The starting design was a nanobody (VHH) of 119 residues directed at a tetratricopeptide repeat protein from Acinetobacter, of which the sequence used here may represent a single domain. It sat against a largely helical surface, mainly through CDR3. Everything said here about structures and binding rests on computational prediction rather than measurement. Residues are numbered sequentially along each chain, not by an antibody numbering scheme.

Target sequence: MNLKEAKEIFEQAIEANRNDNIDKAIELFSQIGKTSNEMKEIYAKAQLNLGNLLSDLKRFSEAEQAYKNVLRADRVESYASAQFNLG

Starting nanobody sequence: QVKLQESGGGLVQPGGSLRLSCASSVPLSIFDEIGWYRQAPGKQRELVAGIIRGVGNKYADSVKGRFTISRDDAKNTVFLQMNSLTTEDTAVYYCNAKSLEDDILRKYWGQGTQVTVSS

Here is the predicted structure of the unmutated complex.
């Protein structure tokens, strides 16, 4: 999946979520993976939207995992950069 | 924190009218969509009417011609005028608003107001 395809799926997921088509929104956001550096931003946005959606449904365990996926992606990249820069 | 508060629900006879209000704690201009959903017992929640920024008003087919959505930006309030009510309109009505910022969709819901159409 390239970035263009991921953006199209992301837009469809947002529209599904907006229209209360919840199962479809979850399915679509979940298709967007962390497959390259240029995919990290859209992956993080997809997981954040998924976390918010799951939290609204009171599916807190699943929401927590989605939020951890966002934090893990950011922290690993930022942590590595910060350690390198402080060195 | 964004808060939406509905009012105006109640008991009404078939053929009657009600006006629902939804007061927002923030300016309505923050939202890209605001409107009303309803949920009858045993049914899925469905859109009733909405105002979409830059597009206009939308209505469910079942309420077109009978319901009118409007807004008063100075009062941060959205209204639903409901005319020619039938028992099929009996439901809890929820105010809903949506904003999309930096590709993160946020949805806000009121607590709901009961509308009961009964003879």
């Amino acid at each position: 999946m390239n970035l263009k395809e991921a953006k199209e799926i992301f837009e469809q997921a947002i529209e599904a979520n907006r229209n209360d088509n919840i199962d479809k929104a979850i399915e679509l956001f979940s298709q967007i993976g962390k497959t390259s550096n240029e995919m990290k931003e859209i992956y993080a946005k997809a997981q954040l939207n998924l976390g918010n959606l799951l939290s609204d449904l009171k599916r807190f365990s699943e929401a927590e995992q989605a939020y951890k996926n966002v934090l893990r992606a950011d922290r690993v990249e930022s942590y590595a950069s910060a350690q390198f820069n402080l060195g | 924190q964004v808060k939406l508060q509905e009012s105006g629900g109640g008991l009404v006879q078939p053929g009657g009218s009600l006006r629902l209000s939804c007061a927002s704690s923030v300016p309505l201009s923050i939202f890209d969509e605001i409107g009303w959903y309803r949920q009858a017992p045993g049914k899925q929640r469905e859109l009733v009417a909405g105002i979409i920024r830059g597009v206009g008003n939308k209505y469910a087919d079942s309420v077109k011609g009978r319901f009118t959505i409007s807004r008063d930006d100075a009062k941060n309030t959205v209204f639903l005028q409901m005319n020619s009510l039938t028992t099929e309109d009996t439901a809890v009505y929820y105010c809903n608003a949506k904003s999309l910022e930096d590709d993160i969709l946020r949805k806000y819901w009121g607590q709901g107001t009961q509308v009961t159409v009964s003879s």

In CDR1, D32 and E33 formed salt bridges with target R18, while framework R45 paired with target D20. In CDR3, K98 lay against target R18, L100 against target I14, and I104 against target K45 and L48. Binder D103 rested on target F10 and formed a salt bridge with K45, and binder L105 touched target N17 and R18; both made backbone hydrogen bonds to target N49. Binder K107 hydrogen-bonded to target N17 and paired with D20. Each mutant was made from, and compared with, the best design up to that point, termed the working design.

Taken on its own, E33V appeared to disfavor binding strongly in the prediction. The CDR1 glutamate had formed a salt bridge with target R18, and with valine in its place the nanobody could not be positioned reliably. Valine offers an arginine neither charge nor hydrogen bonds, which may explain the loss. The starting design was retained.

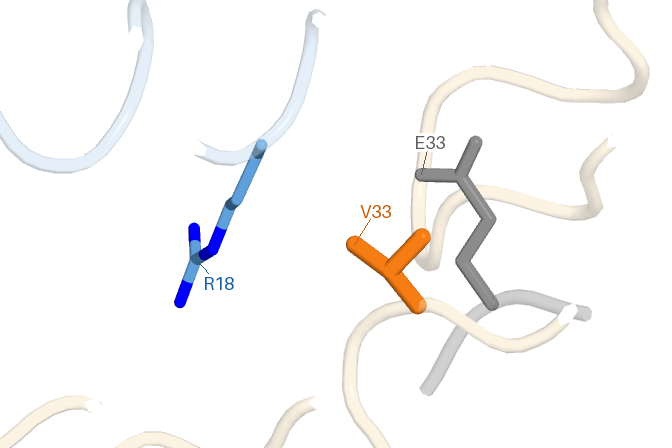
E33V beside target R18, with the old side chain in gray, the new one in orange and target residues in blue. The close-ups each come from a single predicted structure, whose polar contacts are dashed; only those that persist from model to model count as bonds in the text.

The K107R mutant was predicted to outperform the working design. The CDR3 arginine kept the lysine's hydrogen bonds to target N17 and its salt bridge with D20, while adding a salt bridge with D56 and close contact with I22 and D56. Its broad guanidinium group probably suited a site flanked by aspartates. Binder Y37 and K98 also engaged target D20, although D32 and E33 lost their salt bridges with target R18, and L105 lost contact with it. K107R was carried forward.

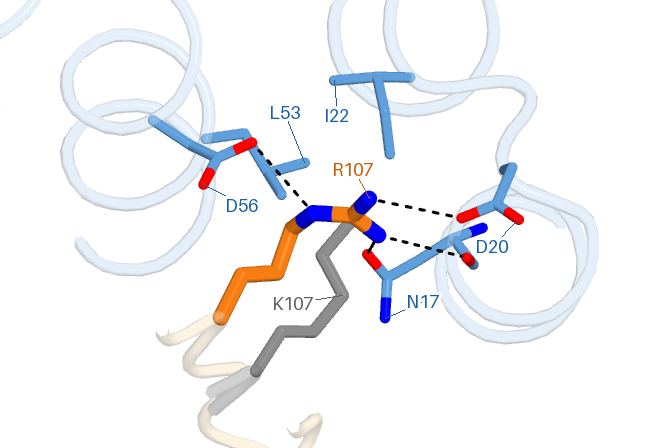
K107R among target N17, D20, I22, L53 and D56.

The CDR3 pair L100Y/D103G greatly weakened predicted binding. Tyrosine lay against target I14 as leucine had, whereas glycine gave up the aspartate's contacts with target F10 and K45, keeping only the backbone bond to N49. Binder L105 regained target R18 but lost its packing against F29 and N49 and its backbone bond to N52. The loop seemed to have shifted, though this mutant could not show which mutation was responsible. The pair was discarded.

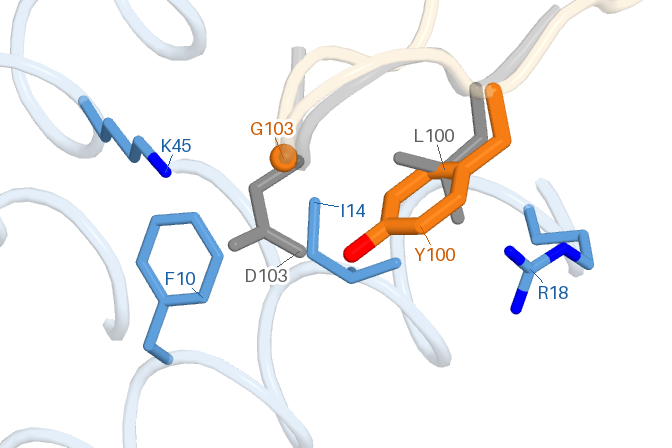
L100Y/D103G with target F10, I14, R18 and K45.

Introducing D103I/I104G sharply decreased the predicted affinity. No dependable pose emerged, so new contacts could not be described. The mutations removed both the charge that had paired with target K45 and the hydrophobic side chain that had covered K45 and L48, and either change might have unsettled CDR3. Neither was kept.

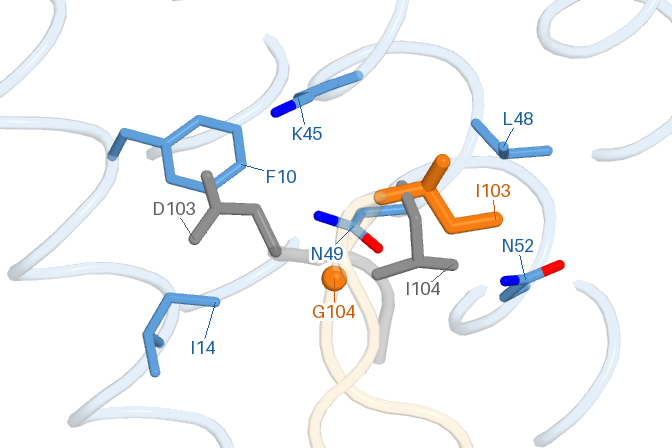
D103I/I104G, laid onto the earlier design's pose, with target F10, I14, K45, L48, N49 and N52.

With D103Y/I104V in place, the nanobody was expected to bind far less well. Tyrosine preserved the packing against target F10 and K45 and the backbone bond to N49, but could not form the salt bridge. The shorter valine still reached target L48 but no longer K45. A looser hold on that lysine was a possible cause, and the working design remained the K107R mutant.

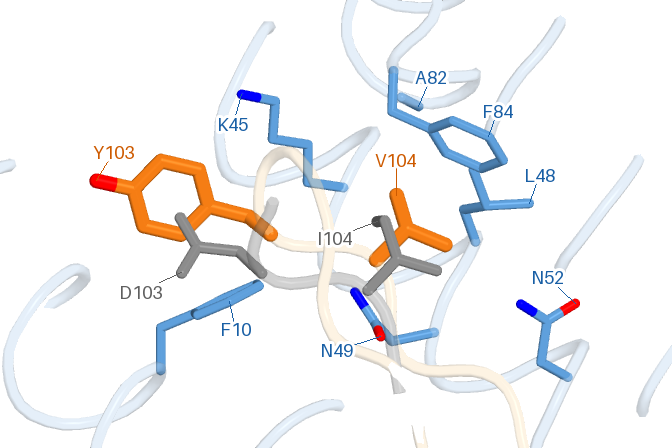
D103Y/I104V with target F10, K45, L48, N49, N52, A82 and F84.

Taken together, E33D/D103G appeared to favor binding in the model. Whereas E33 had only grazed target R18 in the working design, the shorter aspartate lay against it and formed a salt bridge. Glycine again gave up the side-chain contacts with target F10 and K45, but new backbone hydrogen bonds joined binder D102 to target K45 and binder R53 to target R18. Both mutations were carried forward, their separate contributions unresolved. Since D103G could be part of an improvement, L100Y became the likelier cause of the earlier decline.

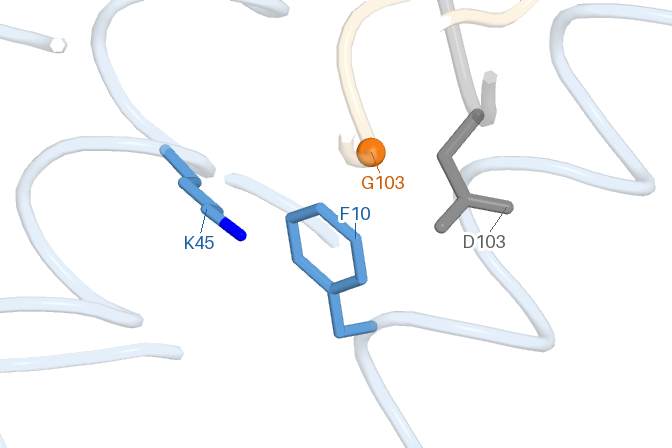
D103G beside target F10 and K45.

The R53M/R106M mutant fell far short of the working design in the prediction. R53, in CDR2, had made a backbone hydrogen bond with target R18, and R106, in CDR3, had only brushed target N52 and N85. Neither methionine made lasting contact. The drop was larger than these modest contacts would suggest and could not be assigned to either mutation, so both arginines were retained.

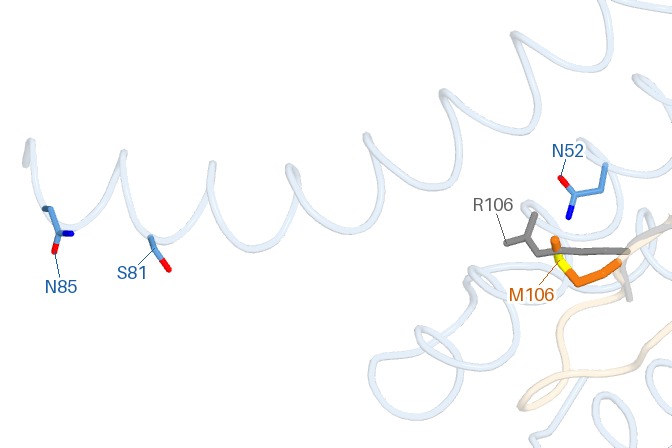
R106M near target N52, S81 and N85.

G103I severely weakened predicted binding. Glycine had made a backbone hydrogen bond to target N49, whereas the isoleucine mutant, like D103I/I104G before it, yielded no trustworthy pose. Isoleucine at this position was thus sufficient to disrupt the model, perhaps because branching at the beta carbon restricted the backbone conformation of the loop. It was not adopted.

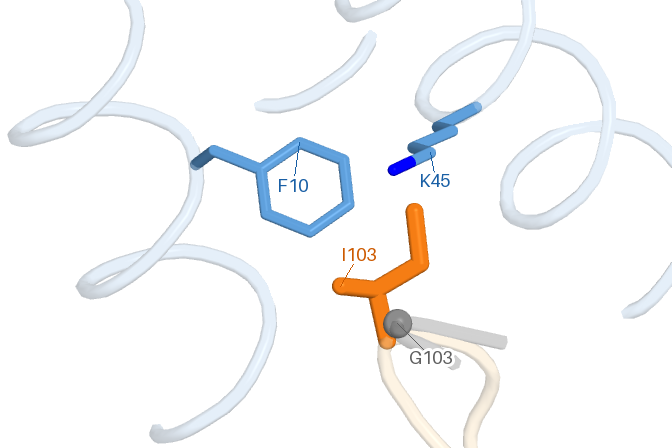
G103I beside target F10 and K45.

Introducing the reversion G103D left the predicted affinity essentially unchanged. Aspartate kept the backbone bond to target N49 and recovered its contacts with F10 and K45, including the salt bridge, but neighboring binder D102 lost its own salt bridge and backbone bond to K45. The two aspartates appeared to be alternative partners for the same lysine. This result pointed to E33D as the main source of the gain from E33D/D103G. Glycine stayed in the working design.

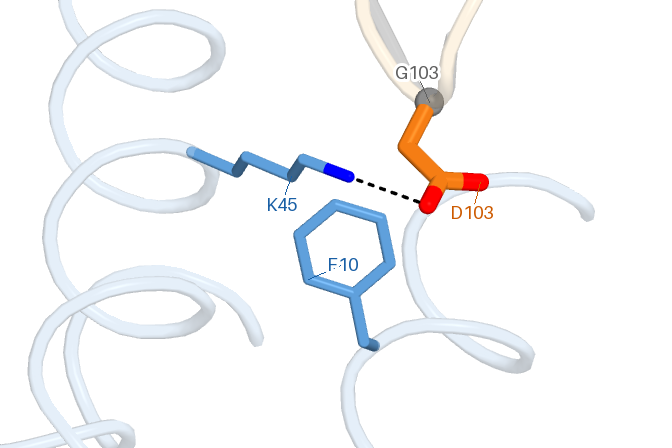
G103D beside target F10 and K45.

With D33I/V55R in place, the nanobody was predicted to bind much more poorly. Isoleucine still touched target R18 but lost the salt bridge, which binder D32 took over. In CDR2, where valine had made no persistent contact, arginine paired with target E15 but also brought a positive charge close to R18. Either the missing carboxylate or this repulsion could have outweighed the new pairings, and both mutations were dropped.

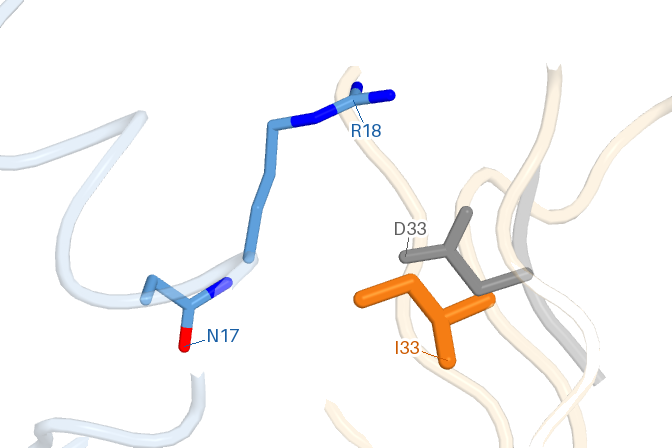
D33I beside target N17 and R18.

On its own, L100N appeared to favor predicted binding. Leucine had rested against target I14, which the smaller, polar asparagine scarcely reached, and binder D33 lost its packing against target R18 while keeping the salt bridge. These contacts did not explain the gain, although close hydrophobic contact at position 100 seemed dispensable. L100N was carried forward.

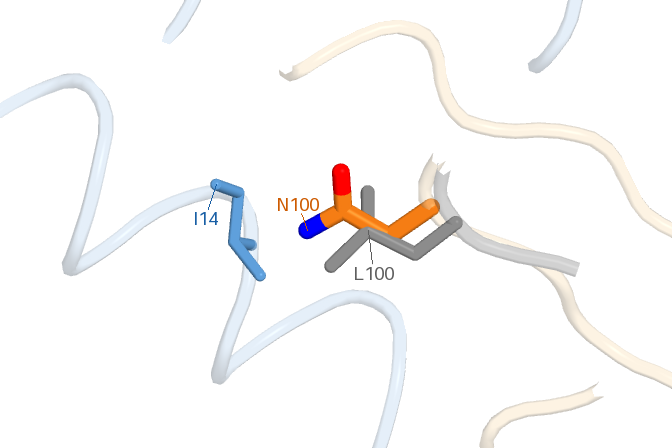
L100N beside target I14.

The reversion R107K performed far below the working design in the model. Lysine kept only the salt bridge with target D56, losing the arginine's interactions with N17, D20 and I22. Binder R53 and K98 also lost contacts with target R18, and framework W109 lost its hydrogen bond to target D56. Together with K107R, this suggested that the guanidinium group organized the site by engaging several partners at once. Arginine was retained.

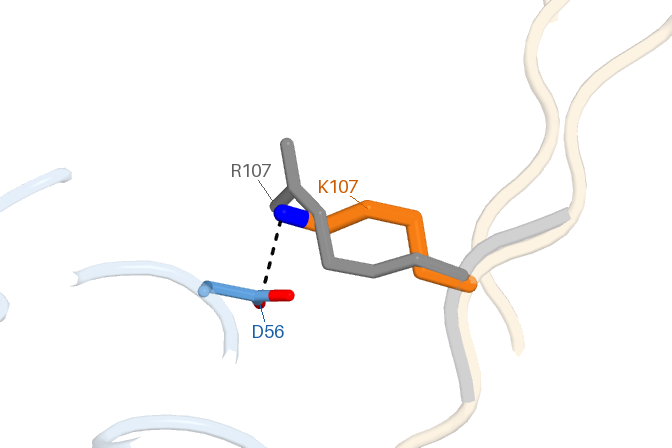
R107K beside target D56, with the old binder laid onto the new pose.

D33F greatly weakened the computed binding. The salt bridge with target R18 gave way to a marginal contact with the aromatic ring. Binder D32 and I52 came to lie against R18, but K98 lost its packing there, and R107 lost its hydrogen bond to the backbone of target N17. A large nonpolar group was apparently a poor substitute for the carboxylate, and D33 was kept.

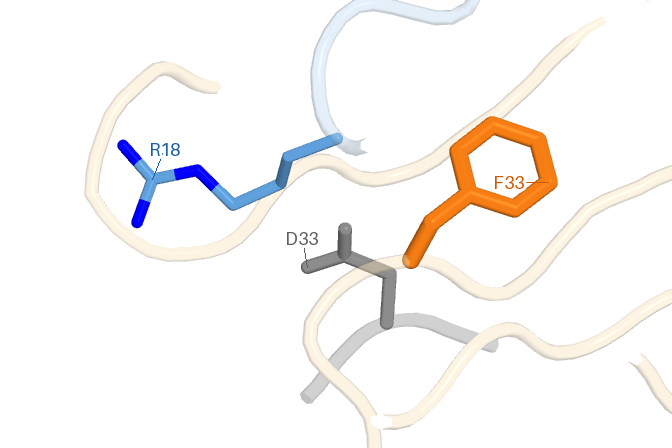
D33F beside target R18.

Introducing L105T decreased the predicted affinity by a large margin. The CDR3 leucine had nestled against target I14, N17, F29 and N49. Threonine kept the I14 contact and the backbone bonds to N49 and N52, and added hydrogen bonds to N17 and N49, but lost the remaining packing; binder R53 also lost its bond to target R18. The new hydrogen bonds presumably could not compensate for a poorly filled, partly hydrophobic pocket. Leucine remained.

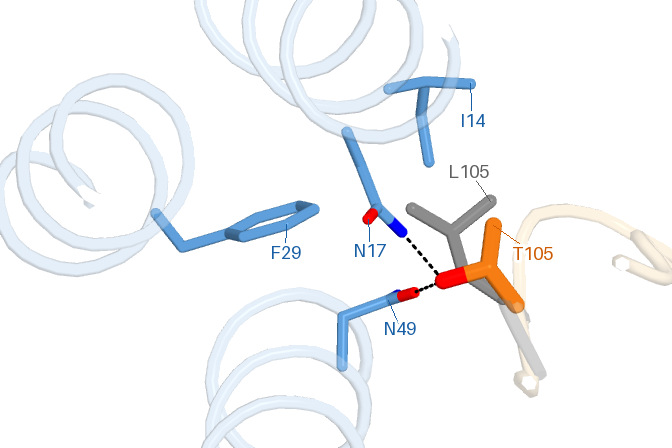
L105T among target I14, N17, F29 and N49.

With D33Q in place, the nanobody was expected to bind less well. Glutamine replaced the salt bridge with a hydrogen bond to the backbone of target R18. As with D33F, binder K98 lost its packing against R18, and R107 its bond to the backbone of target N17. The penalty was milder than for phenylalanine, suggesting that polarity recovered part of what the charge had provided. The mutation was not kept.

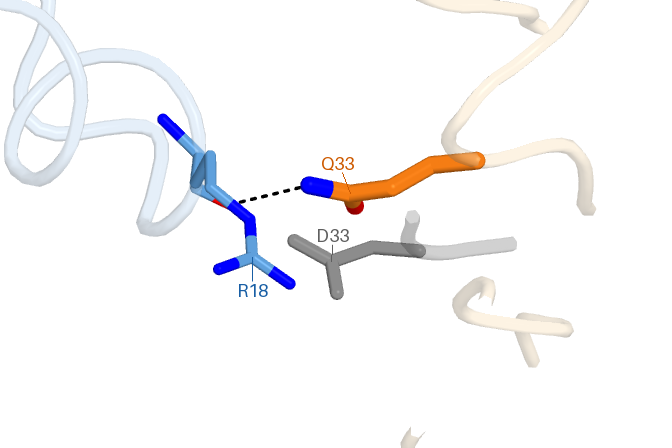
D33Q beside target R18.

Taken alone, D102S appeared neutral for predicted binding. Serine preserved the backbone hydrogen bond between this CDR3 position and target K45 but lost the salt bridge, implying that the charge pair contributed little. The working design was unchanged.

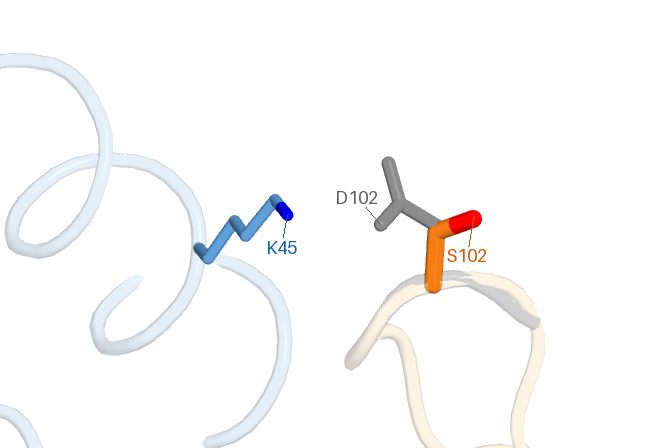
D102S beside target K45.

The G103W mutant was predicted to perform much like the working design. Tryptophan kept the backbone bond to target N49 and spread across K7, F10 and I42, without evident benefit. Its accommodation argued against size as the problem with isoleucine and was consistent with an effect of beta-branching. It also hinted that the aromatic ring was not the main liability in D103Y/I104V. Glycine was retained.

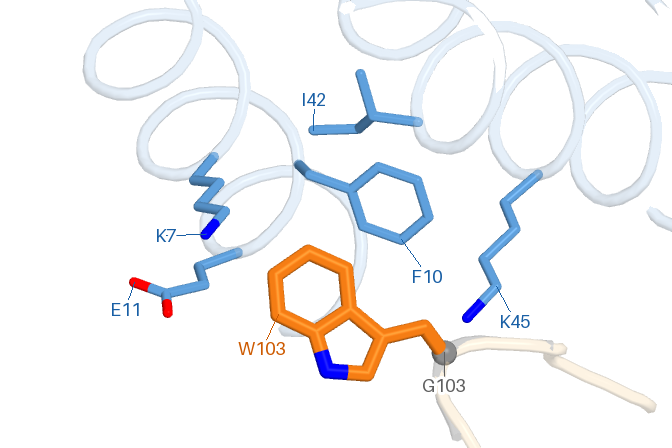
G103W among target K7, F10, E11, I42 and K45.

The best design overall therefore carried E33D/L100N/D103G/K107R. It was predicted to bind far better than the starting nanobody, and its interface was modelled with confidence.

Final nanobody sequence: QVKLQESGGGLVQPGGSLRLSCASSVPLSIFDDIGWYRQAPGKQRELVAGIIRGVGNKYADSVKGRFTISRDDAKNTVFLQMNSLTTEDTAVYYCNAKSNEDGILRRYWGQGTQVTVSS

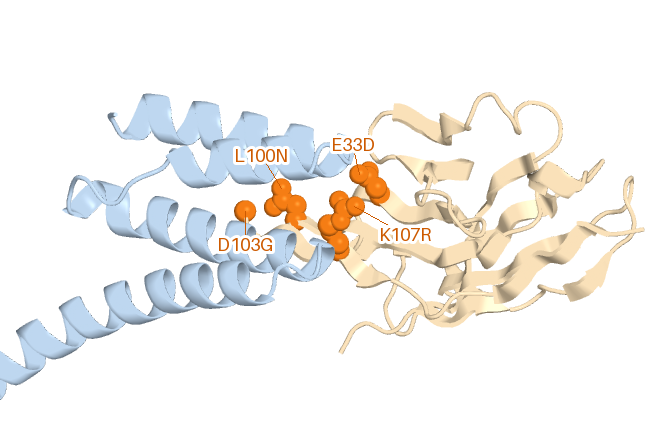
The final complex, with the target in pale blue, the binder in pale orange and the side chains that differ from the start as orange spheres.

For this target, the predictions favored an interface built on binder positions 33, 105 and 107. Position 33 called for a carboxylate facing target R18, preferably aspartate. Position 105 called for a hydrophobic side chain such as leucine, filling the space among target I14, N17, F29 and N49. Position 107 called for arginine, linking target N17, D20 and D56. In support, binder Y37 and K98 engaged target D20, W109 bonded to target D56, I104 covered target K45 and L48, and backbone hydrogen bonds tied CDR3 to target K45, N49 and N52. Elsewhere the models were more permissive, preferring asparagine to leucine at 100 and accepting aspartate or serine at 102 and glycine, aspartate or tryptophan at 103. They disfavored uncharged residues at 33, isoleucine at 103, threonine at 105 and lysine at 107. Tyrosine at 100, a smaller residue at 104, arginine at 55 and replacement of R53 or R106 also warranted caution, although each was tested only alongside another mutation.